The starting design was a 71-residue minibinder against a CheW-like domain-containing protein from Cytophagales.

Target: MVDGDSTKSHDIAQPEKSWVEAAALGRLNQEISETGTVEKNEVLVVFPVGRERYALPIEKVREVVKAPKIAPVPQAPDYILGVGNVRGNVLAVIDLEKRINPKAPAMEGLEEAFIIVIKDDTYQAGLIVRQVPDTLLVQSSQINTSAAVINNLAPEDHFIKGIVKQDKSMIILVDILEMIEVKTE

Starting binder: QSFEEIAKKFGMSDPEFEKALRLLSENKDEIKKLLRENDDDDDDDDDDDYFSEEQLAIVLFFIYLLFFRKQ

Modelled complex:
């Protein structure tokens, strides 16, 4: 019961042989019973950008690869490092730190970096990161998507979609495609 | 999908569209060359060194569109 997969049930739900399901679902049933709601888990891919930690939903990530050599593109926006070839797929390489802070220095050590390849039907793009990103399992309720909170933190960056507070730190959830979004009218 | 159709979706003016095409034309061959030189070390598999020139052109066009649209 991932979609509300708290497993012990069932003072309310279907009483169909609940003792059998409790035995089969012993690993899951506590979350269902305790919340009374369907609990959704989300997996985030987490990586440092400057002094902050940023994240993407894992569903938006195609793969993580060692960074290829990057061919610069003259006259590109400053946050586009260039283009790279990942197993026959050409993609734009995005420096998210530079996108957020245009005064950030150029990333050094590109040959030791990694690319988070974005899953998208229209754009071929990847984020350059200094190390293999982490994964983090969170509940959807832990993601604060309040527009008021986001506007206070990043009023000019509409690609910021949520905040996850984890003990002593904050993880900033982004939608990378909104950095490069085409607005159709 | 042609670049012209893509430019219409982005709401580009004709001068911006023509400048984007000019930048693409002026830079595509050098970028293509750099991409192929960069892959020589890993060519155990010839398929990894090949890429679609049409895909490169599309990616470059989007990059130049971003430059003009987000000014």

The binder's third helix lay across a largely hydrophobic patch, with V59, L60, I63 and Y64 covering target residues that included V73, I80, V90 and A92. Its second helix followed the target's K69 to Q75 loop, and its first reached the target's V182 through F10. All structures and outcomes here were computed, and none was confirmed by experiment.

## Candidate 1: Q55->G

Q55->G left predicted binding about where it was. In helix 3, Q55 had rested against the target's N89 and V90 and hydrogen-bonded to the V90 backbone. Glycine kept none of this, so those contacts appeared dispensable.

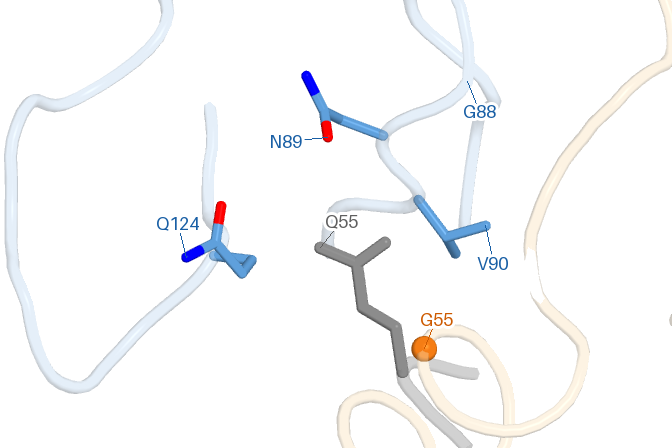
Q55->G near the target's N89 and V90, with the old side chain gray, the new one orange and target residues blue. Only one of the repeated predictions is pictured each time, with dashes for its possible hydrogen bonds; the text follows the consensus of the predictions, so the two can differ.

## Candidate 2: F61->A

F61->A gave a poorer predicted binder. Neither residue made lasting contact with the target, so the interface did not explain the loss. The ring may have supported helix 3 within the binder's own fold.

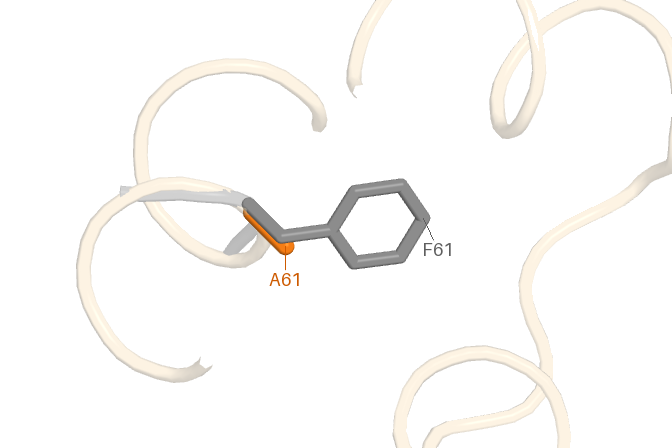
F61->A, with no target residue close enough to draw.

## Candidate 3: L35->K and D39->M

With L35->K and D39->M, the design was a far poorer predicted binder and could not be placed reliably. L35 in helix 2 had nestled against the target's A71, V83 and G84, while loop residue D39 had no regular partner. A charge on that nonpolar patch was the likelier problem, though neither swap was tried alone.

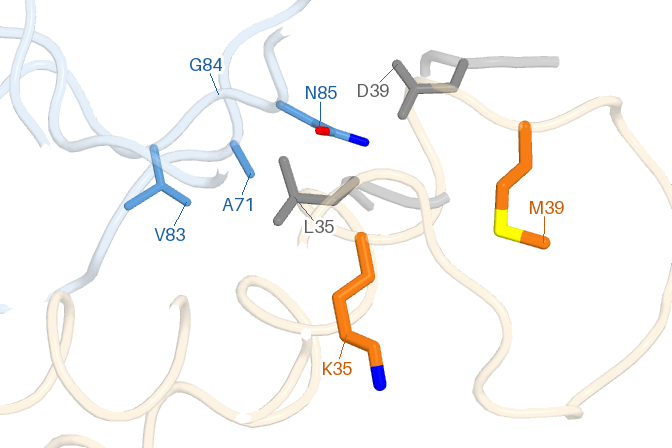
L35->K and D39->M laid onto the earlier pose, beside the target's A71, V83, G84 and N85.

## Candidate 4: L34->M and Y64->R

Combining L34->M with Y64->R made a much poorer predicted binder, with no dependable binding position. L34 had touched the target's A71. Y64 had covered its V73 and Q75 and hydrogen-bonded to the P74 backbone. Trading that ring for a flexible, charged chain looked more disruptive than the conservative methionine swap, but the effects could not be separated.

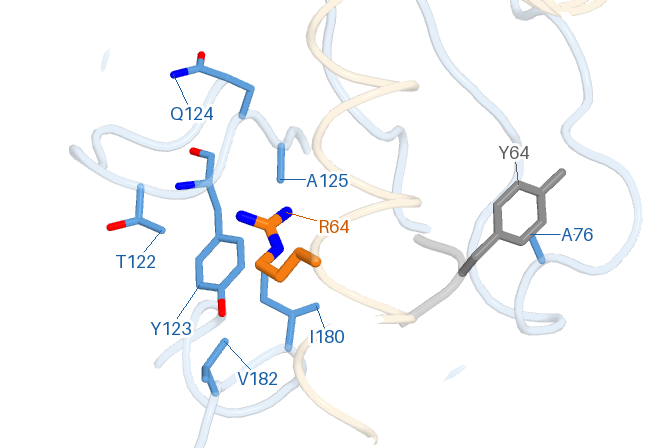
Y64->R laid onto the earlier pose, with target residues including A76, Y123, Q124 and I180.

## Candidate 5: I63->L

I63->L produced a far poorer predicted binder. I63 had sat among the target's V73, A76, I80 and A92, and leucine kept all but A76. The two side chains are the same size but branch at different carbons, which suggested that this pocket was sensitive to shape.

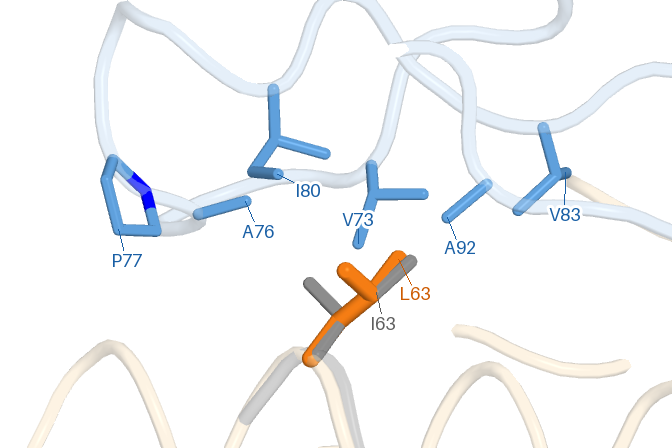
I63->L among the target's V73, A76, I80 and A92.

## Candidate 6: L60->F

Predicted binding fell sharply with L60->F. The ring still met the target's V73, but binder F51 lost N85 and G88, and Q55 lost its hydrogen bond to V90. Further along, binder F62 gained A125 and V182, and L66 gained I80. The extra bulk seemed to have shifted helix 3 into a less favorable seat.

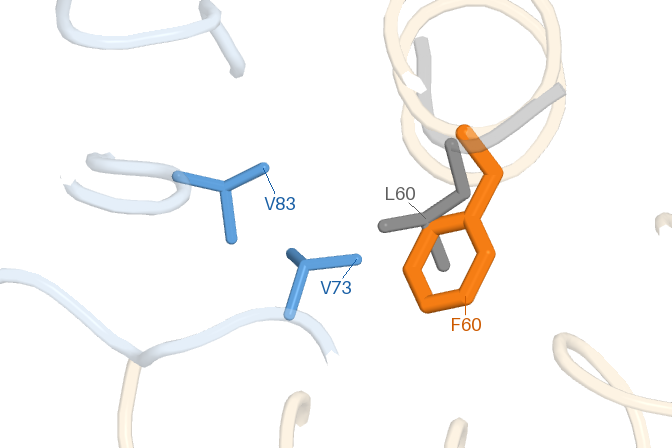
L60->F beside the target's V73 and V83.

## Candidate 7: K9->R and F10->M

K9->R with F10->M made a better predicted binder, and this became the incumbent. K9 in helix 1 had no steady partner, whereas arginine formed salt bridges with the target's D120 and E181, hydrogen-bonded to T122 and lay against T122 and Y123. Position 10 traded the target's V182 for Y123, while binder L66 picked up I80 and F67 picked up A76. Arginine's broad charged group suited the acidic site, although the credit belonged to the pair.

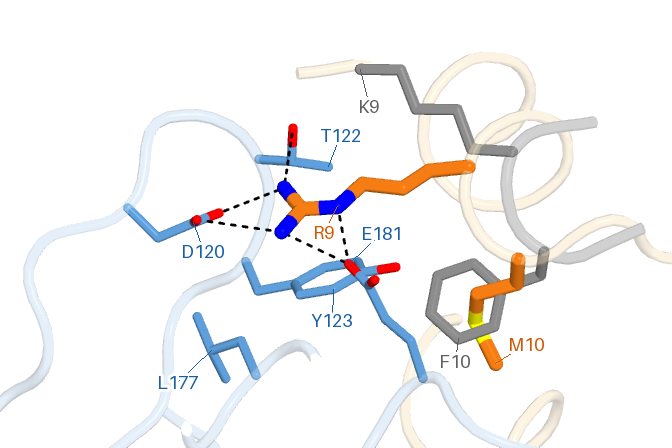
K9->R and F10->M near the target's D120, T122, Y123 and E181, with the old binder laid onto the new pose.

## Candidate 8: F67->L

F67->L was a better predicted binder and took over as incumbent, keeping R9 and M10. At the end of helix 3, phenylalanine had touched the target's Q75, A76 and P77, and leucine kept only A76 and P77. The smaller side chain may have fitted this loop more comfortably, since added contact did not account for the gain.

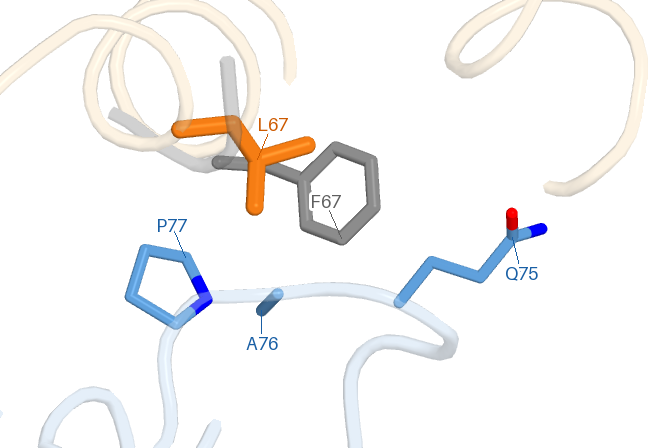
F67->L against the target's Q75, A76 and P77.

## Candidate 9: D49->N and V59->F

D49->N plus V59->F yielded a far poorer predicted binder whose placement was uncertain. Loop residue D49 had made a backbone hydrogen bond to the target's N85, which asparagine could in principle also make. V59 had fitted against the target's V90, L91, A92 and Q124. Crowding by the ring was a plausible cause, but was not isolated.

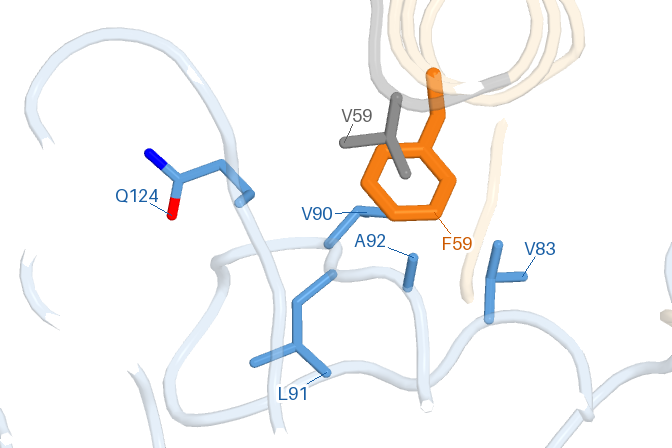
V59->F beside the target's V90, L91, A92 and Q124.

## Candidate 10: D49->L and K70->L

D49->L and K70->L together made no real difference to predicted binding, so the incumbent stayed. L49 only grazed the target's N85, and the backbone hydrogen bonds from binder positions 49 and 50 to it were gone. In the tail, position 70 moved from the target's T184 to P77. Either these loop contacts mattered little or the changes offset each other.

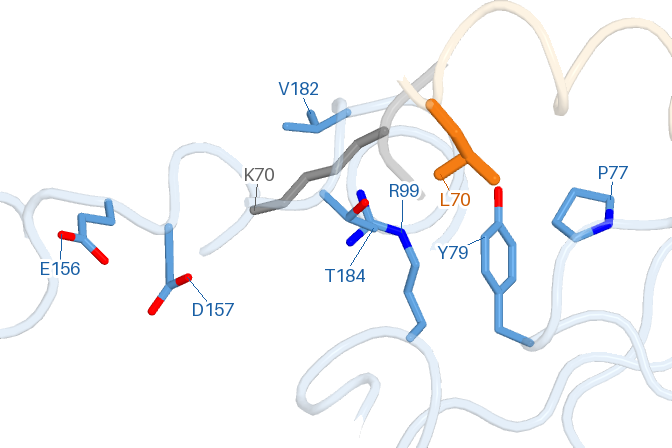
K70->L near the target's P77, Y79 and T184.

## Candidate 11: N27->H

N27->H was neither a better nor a poorer predicted binder. Histidine kept this helix 2 position against the target's P74 and added a hydrogen bond to Q75. Such a bond may only replace one to water, and the swap was not kept.

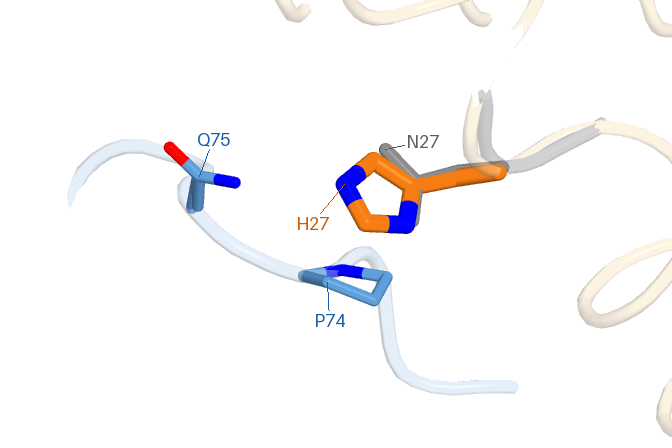
N27->H beside the target's P74 and Q75.

## Candidate 12: L60->V

With L60->V, predicted binding stayed level with the incumbent. Leucine's contact with the target's V73 gave way to light brushes with V73 and V83, and binder I6 lost Y123. Set beside the phenylalanine result, this suggested that position 60 could shrink more safely than it could grow.

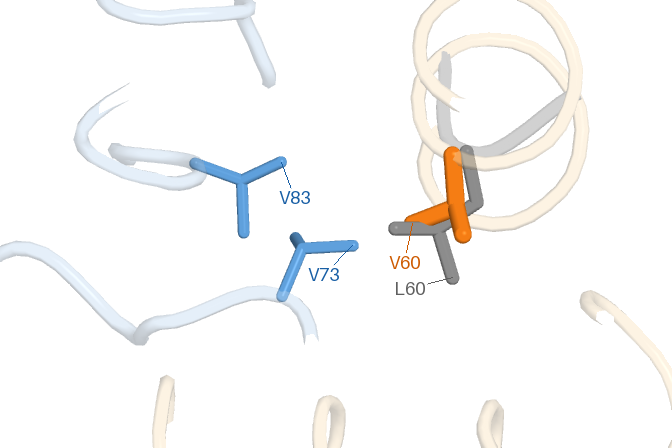
L60->V near the target's V73 and V83.

## Candidate 13: E26->D

E26->D was a comparable predicted binder and was not carried forward. E26 in helix 2 had hardly reached the target's Q75, and the shorter aspartate had no steady partner, so little was at stake. Binder L66 gained contact with the target's Y79 without evident benefit.

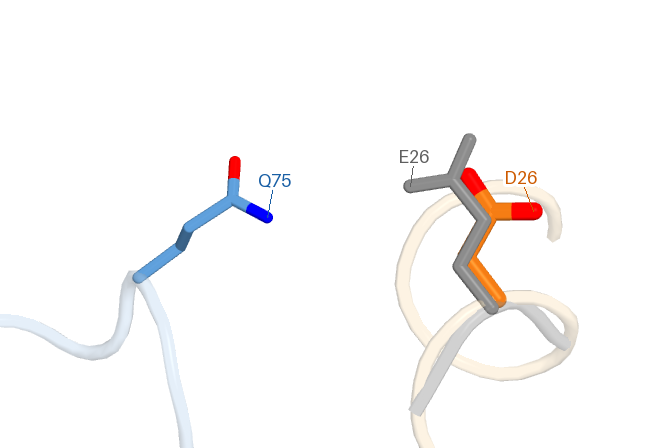
E26->D near the target's Q75.

## Candidate 14: F62->L

F62->L made a much poorer predicted binder, and no trustworthy complex emerged. In the incumbent, F62 had reached from helix 3 to the target's A92, Y123 and I180. Leucine was also hydrophobic but probably lacked the reach and flat surface to span them.

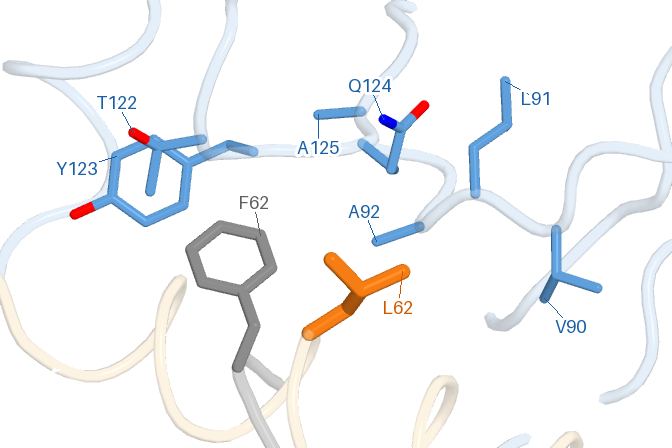
F62->L near the target's A92, Y123, Q124 and A125.

## Candidate 15: E5->M and L23->F

Pairing E5->M with L23->F left predicted binding essentially unchanged, and neither was kept. Position 5 in helix 1 only skimmed the target's T122, before and after. In helix 2, F23 leaned more fully on the target's Q75 than leucine had, but a ring against a polar side chain apparently offered little.

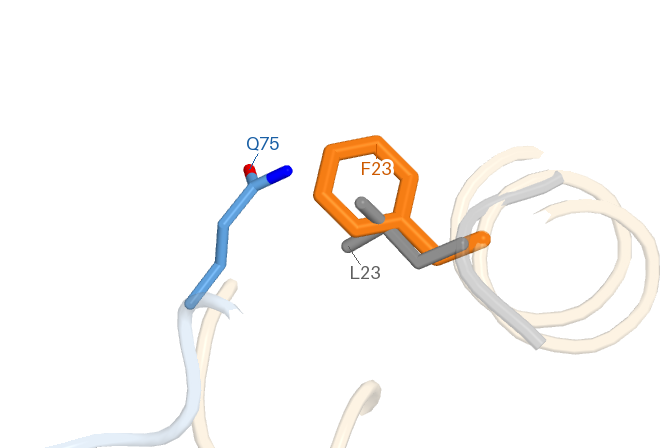
L23->F beside the target's Q75.

## Candidate 16: V59->A

V59->A roughly matched the incumbent as a predicted binder, without replacing it. Valine's contacts with the target's V90, L91, A92 and Q124 dwindled to faint ones with V83 and V90. Binder F51 gained G88 and Q55 hydrogen-bonded to N89, perhaps compensating. The site evidently tolerated a smaller residue, consistent with phenylalanine having been too large.

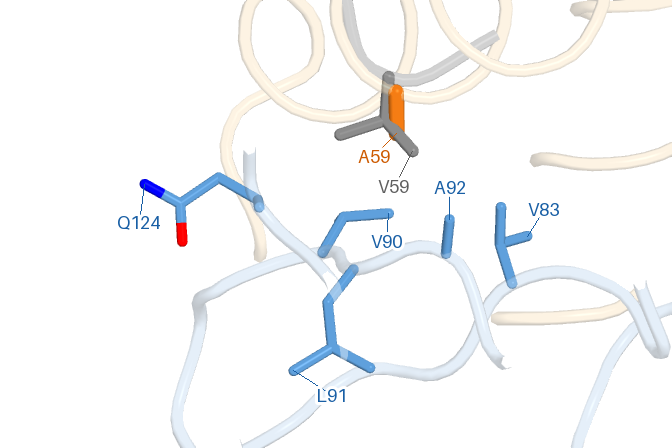
V59->A among the target's V83, V90, L91, A92 and Q124.

## Candidate 17: E5->Y and Q55->K

E5->Y with Q55->K gave a similar predicted binder, and the incumbent stood. Y5 settled against the target's T122, while K55 hydrogen-bonded to N89 and gave up glutamine's hold on V90. Binder F51 gained G88 and I6 lost Y123. As with glycine, position 55 seemed undemanding.

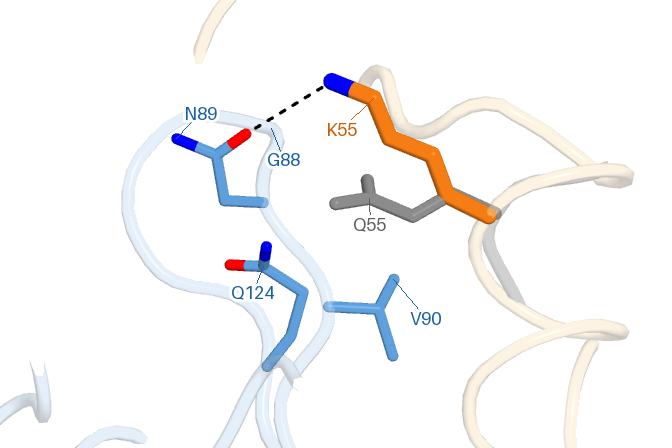
Q55->K near the target's G88, N89 and V90.

## The final design and the target's preferences

The best design was candidate 8, carrying K9->R, F10->M and F67->L. It was a far better predicted binder than the start, with a confidently modelled interface.

Final binder: QSFEEIAKRMGMSDPEFEKALRLLSENKDEIKKLLRENDDDDDDDDDDDYFSEEQLAIVLFFIYLLLFRKQ

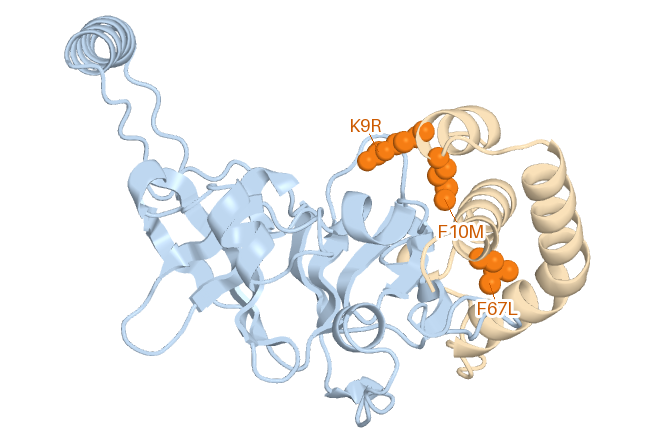
The final complex, with the target pale blue, the binder pale orange and the side chains changed from the start as orange spheres.

The predictions favored a closely fitted hydrophobic face on binder helix 3: an aromatic ring at 62 spanning the target's A92, Y123 and I180, isoleucine at 63 in the pocket beside V73 and I80, and leucine at 67 against A76 and P77. Positions 59 and 60 suited small or medium aliphatic residues. On helix 1, R9 with M10 was favored, engaging the target's acidic D120 and E181 and nearby Y123.

The predictions argued against leucine at 62 or 63, a ring at 60, and cutting F61 back to alanine, even though F61 made no steady target contact. On the weaker evidence of paired swaps, they also favored keeping L35 and Y64 over charged replacements and avoiding a ring at 59. The swaps tried at binder positions 5, 23, 26, 27, 55 and 70 came with little change in predicted binding, even when they added contacts.